Improving a minibinder against a cyanobacterial phosphatase domain, edit by edit

The target is a cyanobacterial protein containing a tyrosine-specific protein phosphatase domain. Its binding site combines an exposed strand edge with the face of a neighboring helix and residues near the end of the chain.

Target sequence: MSWVIPGKLAVGGSPQPGDSAVLAQANIRVVLSLCANSEEPLPEDVSQSFRCLRLVLPDSHYRSEMKPSQLMAAVDMIQHSIEHHLPIYVHCLAGIERSPTVCIAYLCRYRNLELWEALNWLKQVHPLSMPTESQLRAVLALLREYPYPQDRKIKT

Starting binder, 66 residues: PKEFTLDFDDDEDDDDDELDEEGYTRRDRRFIRQLREFMRYFGFNDERFFRRMLRRYRDFNRRRRR

The binder's opening loop pairs with the target strand from Cys52 to Arg54, while its two helices and their connecting loop cover the adjacent surface, around the target's Ala73, Met77 and His80. All structures and binding changes here are computational predictions, not experimental observations. Each variant is built on the running best, initially the starting design, and compared with it. Edits come in pairs, so neither member can simply take the credit or blame.

The first variant puts asparagine in place of Pro1 and leucine in place of Phe8 in the binder. The predicted outcome is a gain in binding. Pro1 rested against the target's Gln48, and Phe8 against its Leu55, Gln70 and Ala73, whereas both replacements only graze the surface. Elsewhere, binder Phe44 reaches target Met77 and binder Arg52 meets target Asp76. A lighter loop may let the rest settle better, though the local contacts do not explain the gain. Both edits are carried forward into the running best.

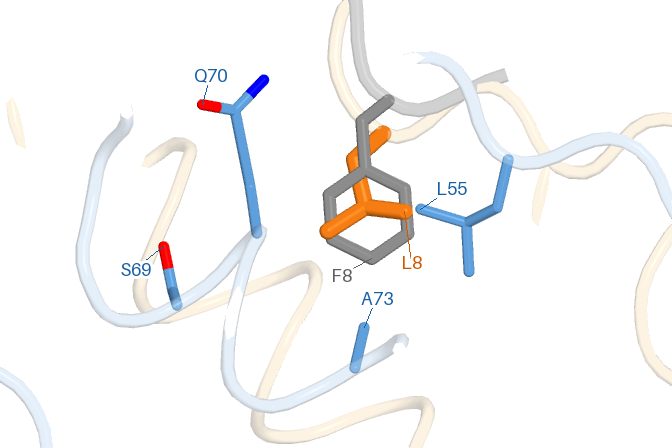
Leucine in place of Phe8 near target Leu55, Ser69, Gln70 and Ala73, with the old side chain gray, the new one orange and target residues blue. The close-ups each come from a single predicted structure, whose polar contacts are dashed; the description keeps to bonds found in a majority of the models.

Next, the binder takes alanine in place of Glu3 and aspartate in place of Arg52. The pair seems, in the model, to hurt binding badly, and no reliable pose emerges. Glu3 lay against target Cys52 and formed a salt bridge with target Arg54, which alanine cannot do. Aspartate would also put a negative charge near the target's Asp76, a plausible source of repulsion. Neither edit is kept.

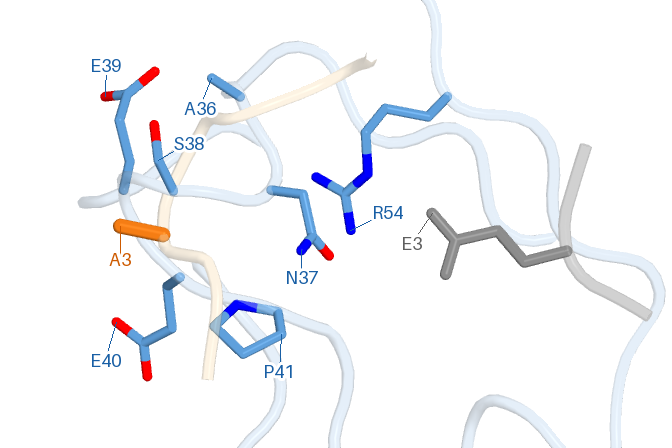
Alanine in place of Glu3, overlaid on the earlier pose, with target Glu40, Pro41 and Arg54.

With tyrosine in place of the binder's Asn1 and glycine in place of its Phe44, predicted affinity declines from the running best. Tyrosine skims the target much as asparagine did. Glycine, however, gives up the ring that lay against target Met77, His80, His84 and Leu86, and binder Phe38 also loses target Met77. Uncovering this patch is the likelier cause, and the variant is dropped.

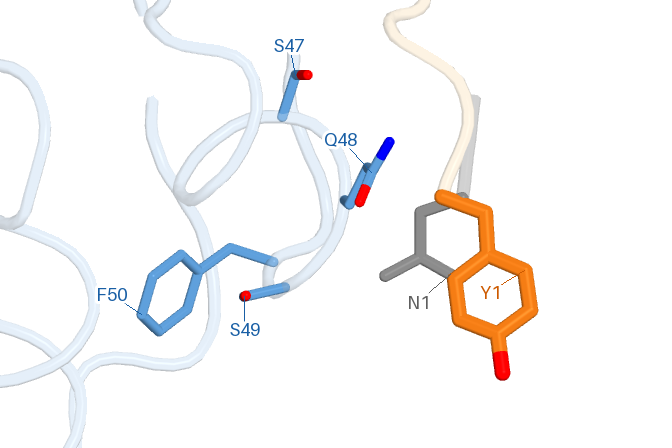
Tyrosine in place of Asn1, beside target Ser47, Gln48, Ser49 and Phe50.

A variant carrying alanine in place of Glu3 and tyrosine in place of Phe4 on the binder has sharply decreased predicted affinity. Its placement is uncertain. Phe4 made backbone hydrogen bonds to target Cys52 and Arg54, which tyrosine could in principle preserve. Alanine at position 3 has now appeared in two large losses, making it a suspect without isolating it.

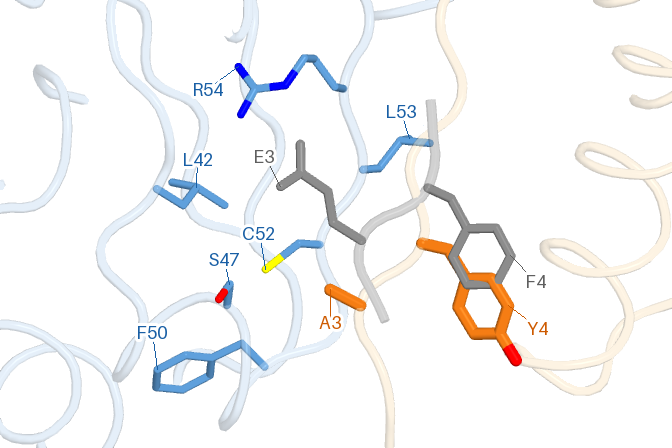
Tyrosine in place of Phe4 and alanine in place of Glu3, near target Cys52, Leu53 and Arg54.

Substituting asparagine in place of Glu3 and valine in place of Leu6 in the binder greatly reduces predicted affinity. The model finds no convincing complex. Asparagine lacks the charge that paired with target Arg54. Valine is shorter than Leu6, which leaned on target Leu53 while its backbone bonded to target Arg54, so both edits may loosen the strand pairing.

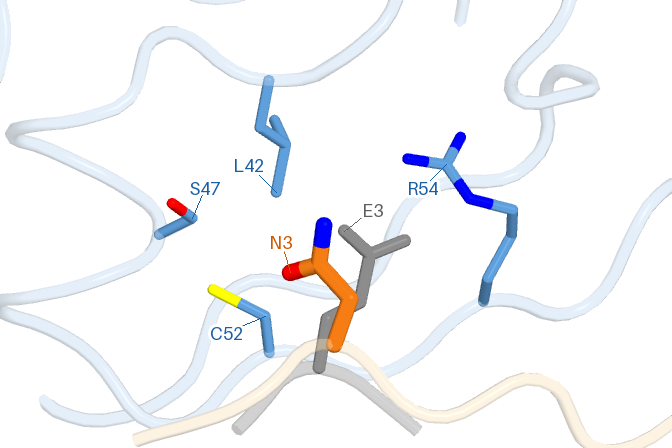
Asparagine in place of Glu3, with target Leu42, Ser47, Cys52 and Arg54.

In the binder's second helix, the predicted outcome of valine in place of Arg56 and tryptophan in place of Phe60 is a large loss of binding. No dependable pose remains. Arg56 stretched across target Met72, Ala73 and Tyr146 and paired with Asp76, and valine has neither that reach nor a polar tip. Tryptophan may be too bulky where Phe60 fitted against target Lys67 and Gln70.

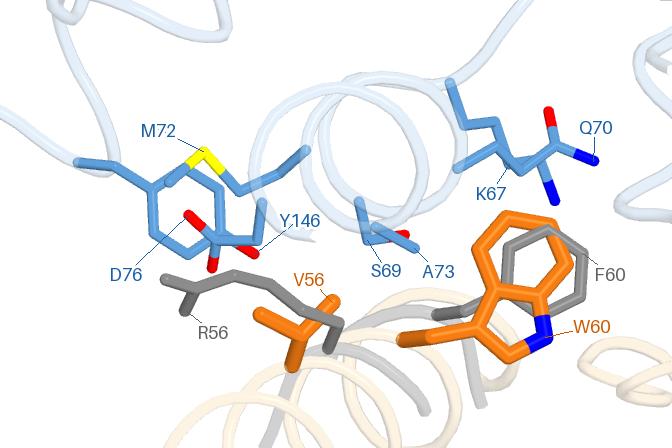
Valine in place of Arg56 and tryptophan in place of Phe60, near target Lys67, Gln70, Met72, Asp76 and Tyr146.

Methionine in place of the binder's Leu6, with glutamine in place of its Arg63, looks very damaging to modelled binding. Methionine keeps the backbone bond to target Arg54 but trades target Leu53 for Leu55 and Met77. Glutamine removes a positive charge near target Lys67 and hydrogen-bonds to target Ser69. These changes look benign, but binder Phe42 loses target Cys52 and Met77, and binder Phe44 also leaves Met77. Local gains may be costing packing elsewhere, and the running best stands.

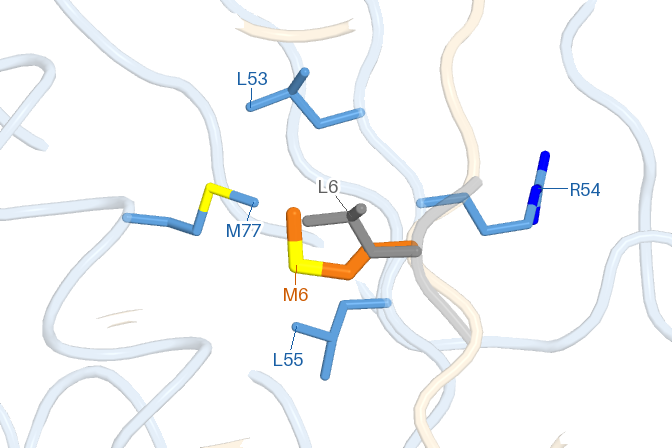
Methionine in place of Leu6, beside target Leu53, Arg54, Leu55 and Met77.

For aspartate in place of Glu3 and lysine in place of Leu8 on the binder, the prediction is a steep decline from the running best. The binder has no trustworthy placement. Aspartate retains glutamate's charge with less reach toward target Arg54. Lysine brings a charge where leucine brushed the target's nonpolar Leu55 and Ala73, so either edit could be responsible.

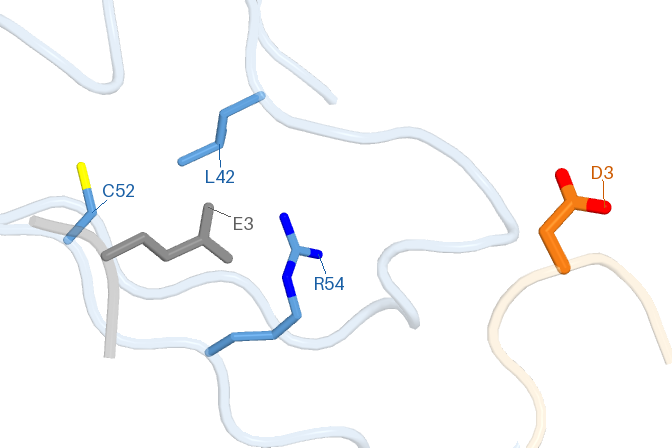
Aspartate in place of Glu3, overlaid on the earlier pose, with target Leu42, Cys52 and Arg54.

The binder variant with leucine in place of Phe42 and isoleucine in place of Phe49 falls far below the running best in predicted affinity. It yields no credible pose. Phe42 lay against target Arg51, Cys52, Leu53 and Met77, and Phe49 against target Met77 and His80. Both replacements are hydrophobic, but they probably cover less of this surface than the flat rings did.

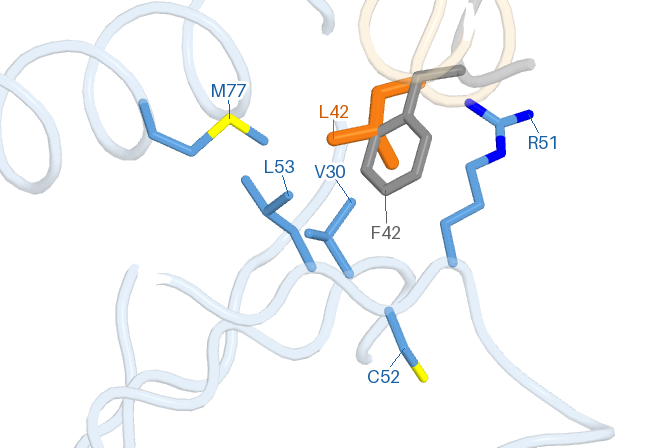
Leucine in place of Phe42, overlaid on the earlier pose, with target Val30, Arg51, Leu53 and Met77.

Giving the binder glutamine in place of Asp46 and tyrosine in place of Phe60 strongly reduces computed affinity. Glutamine only brushes target His80, where aspartate sat closely. Tyrosine still meets target Lys67 and Gln70, but the backbone hydrogen bond to Ser69 disappears. Binder Phe42 also loses target Cys52, and binder Phe44 loses target Leu86. Small slips across the interface may add up, and both edits are discarded.

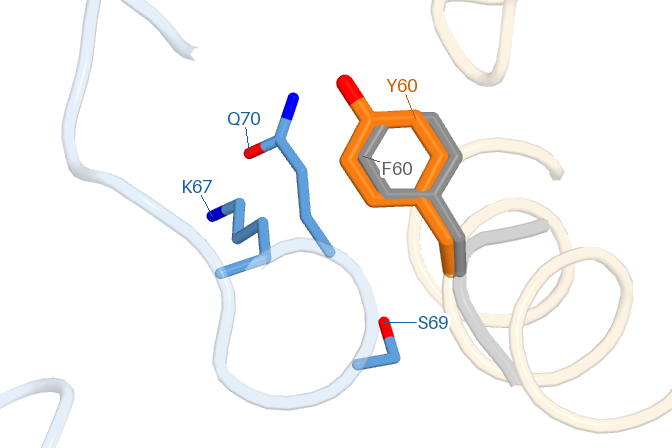
Tyrosine in place of Phe60, near target Lys67, Ser69 and Gln70.

The outcome of tyrosine in place of Phe38 and asparagine in place of Arg56 in the binder is no real change in predicted binding. Tyr38 keeps target Leu53 and Met77 and adds a hydrogen bond to His80. Asn56 replaces the salt bridge to target Asp76 with a hydrogen bond and stays against target Met72 and Tyr146, so a charge appears dispensable here. The pose shifts, however, and binder Phe42 loses target Cys52 and Met77. Gains and losses may cancel, and the running best is unchanged.

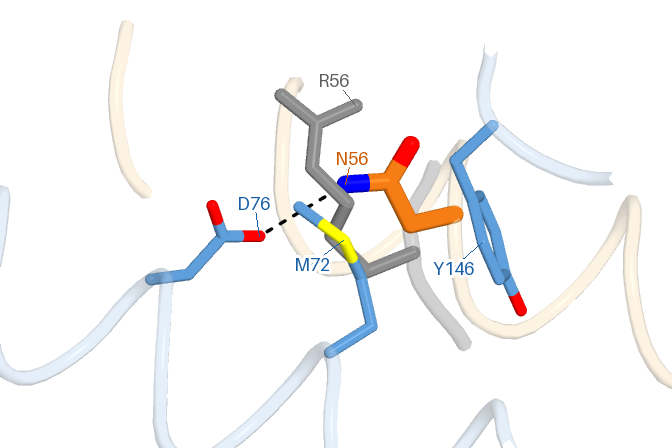
Asparagine in place of Arg56, with the old binder overlaid on the new pose beside target Met72, Asp76 and Tyr146.

Serine in place of the binder's Asn1, together with arginine in place of its Phe42, seems to hurt predicted binding severely. No pose can be trusted. Asn1 had little hold on the target, so suspicion falls on arginine, which would bring a positive charge to the nonpolar patch at target Leu53 and Met77, close to the target's own Arg51.

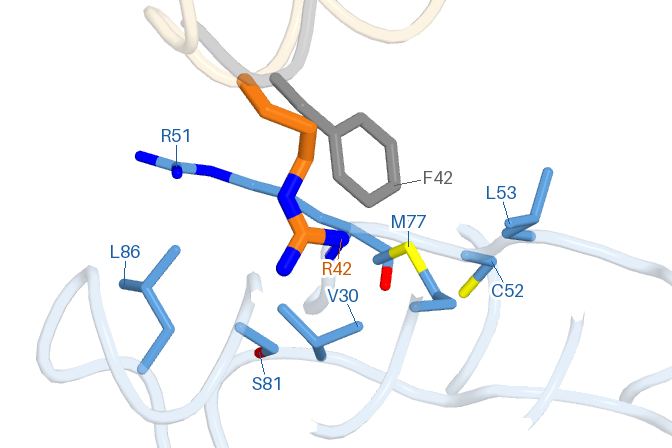
Arginine in place of Phe42, overlaid on the earlier pose, with target Val30, Arg51, Leu53 and Met77.

With tyrosine in place of Leu8 and isoleucine in place of Phe49 on the binder, modelled affinity drops far from the running best. The complex is unresolved. Tyrosine restores bulk near target Gln70, where the starting design also had a ring. Isoleucine again removes the ring against target Met77 and His80, and its recurrence in a large loss suggests that this ring matters.

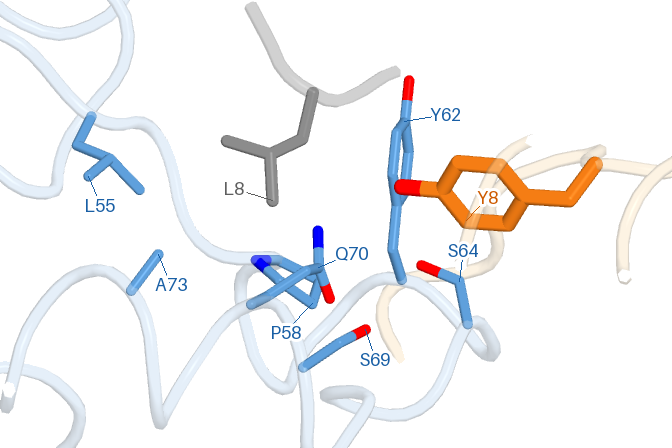
Tyrosine in place of Leu8, overlaid on the earlier pose, with target Leu55, Ser69, Gln70 and Ala73.

A variant with serine in place of Thr5 and tyrosine in place of Phe42 on the binder shows greatly decreased predicted affinity. Its pose is unreliable. Thr5 rested on target Arg54, and serine has less surface and a weaker preference for strand geometry. Tyrosine keeps a ring at position 42, but its hydroxyl may be unwelcome near target Leu53 and Met77.

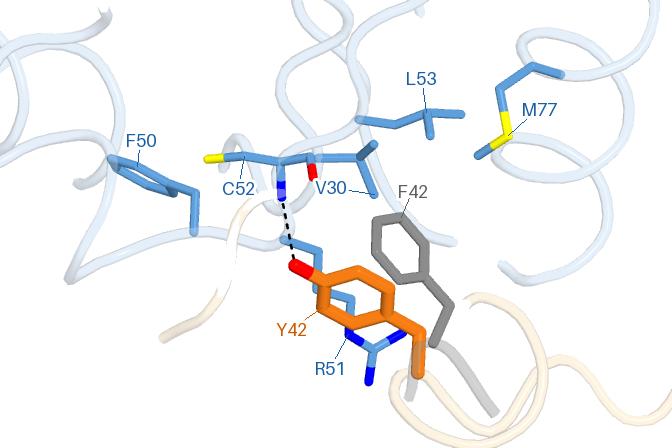
Tyrosine in place of Phe42, among target Val30, Arg51, Cys52, Leu53 and Met77.

Introducing histidine in place of the binder's Lys2 and leucine in place of its Phe42 markedly lowers predicted affinity. The model cannot place the binder with confidence. Lys2 only skimmed target Cys52, while Phe42 was extensively engaged. Leucine has now accompanied a large loss with two different partners, which points toward the missing ring.

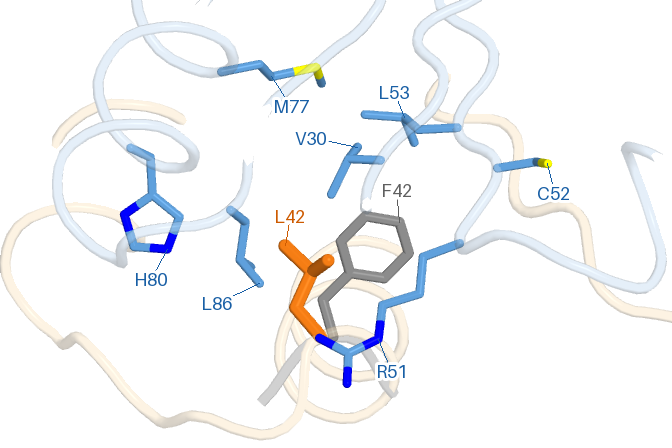
Leucine in place of Phe42, with target Val30, Arg51, Leu53, Met77 and Leu86.

The predicted outcome of leucine in place of Phe49 and glutamate in place of Asp59 in the binder is a major loss of binding. No clear pose results. Leucine, like isoleucine, may fit poorly against target Met77 and His80. Asp59 hydrogen-bonded to target Tyr146 near the negatively charged Glu145, and a longer acid could disturb that bond or increase repulsion.

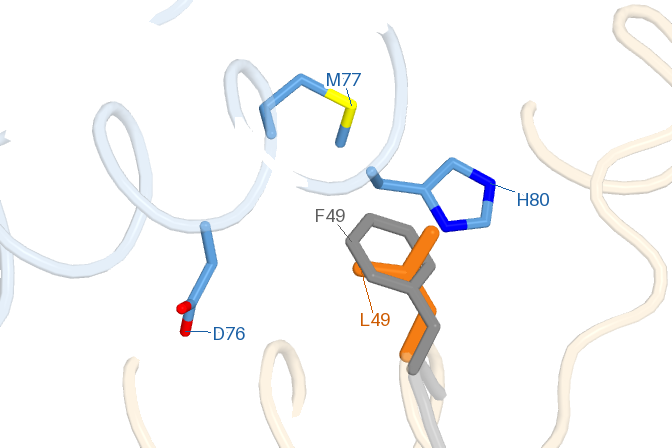
Leucine in place of Phe49, beside target Asp76, Met77 and His80.

Tryptophan in place of both Glu3 and Phe60 in the binder appears to hurt computed binding heavily. The binder's position is again in doubt. The large rings may crowd the spaces beside target Cys52 and Arg54 and beside target Lys67 and Gln70, but their effects cannot be separated.

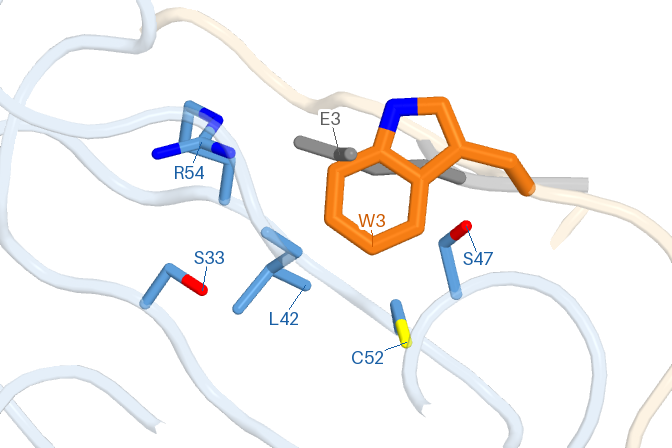
Tryptophan in place of Glu3, near target Leu42, Ser47, Cys52 and Arg54.

For valine in place of Glu3 and tyrosine in place of Arg56 on the binder, the prediction is an improvement over the running best. Valine gives up the salt bridge to target Arg54 and nestles against target Leu42, Ser47 and Cys52. Its compact, strand-favoring shape may supply what the other replacements lacked. Tyr56 spreads across target Ser69, Met72, Ala73 and Tyr146 and hydrogen-bonds to Asp76. Binder Arg52 now forms the salt bridge with that aspartate, and binder Arg55 reaches target Tyr146. Both edits join the running best, although their shares of the gain are unknown.

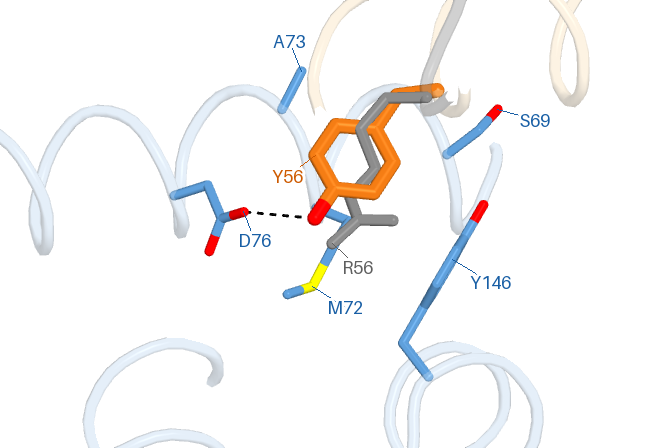
Tyrosine in place of Arg56, with target Ser69, Met72, Ala73, Asp76 and Tyr146.

The variant with histidine in place of the binder's Leu8 and methionine in place of its Phe42 has lower predicted affinity than the running best. Histidine touches target Gln70 as leucine did. Methionine keeps target Val30 and Arg51 but loses Cys52, Leu53, Met77 and the backbone bond to Arg51. A flexible chain seems to fill this space less well than a ring, and the edits are not kept.

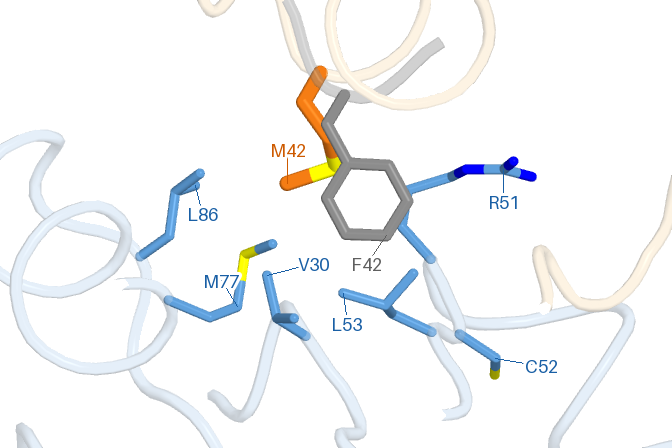
Methionine in place of Phe42, among target Val30, Arg51, Cys52, Leu53 and Met77.

The best design overall carries Asn1, Val3, Leu8 and Tyr56. It has a confidently modelled interface and is predicted to bind far better than the starting design.

Final sequence: NKVFTLDLDDDEDDDDDELDEEGYTRRDRRFIRQLREFMRYFGFNDERFFRRMLRYYRDFNRRRRR

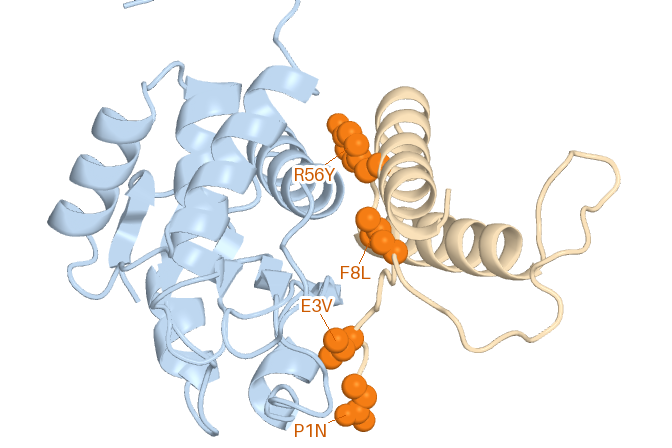
The final complex, with the target pale blue, the binder pale orange and the side chains that differ from the start as orange spheres.

For this target, the predictions favor a binder that pairs with the exposed strand and covers the adjoining nonpolar surface with rings. Binder Phe4 and Leu6 supply the backbone bonds, with compact valine at position 3 and leucine at position 8 on either side. Phenylalanines at binder positions 38, 42, 44 and 49 surround target Met77 and extend to Leu53 and His80. The evidence is strongest for Phe42 and Phe49, since every variant replacing either fares worse, while position 38 can take tyrosine in one pairing.

At binder position 56, the predictions favor a side chain that both covers target Met72 and Tyr146 and bonds to Asp76, as tyrosine does, with binder Arg52 providing the countercharge. Binder Asp59 and Phe60 complete that edge. Bearing in mind that every edit is tested with a partner, the changes to avoid are stripping the central rings, adding charge or a hydroxyl at position 42, placing an acid near target Asp76 and enlarging Phe60. A new hydrogen bond appears to be worth little if the central packing loosens with it.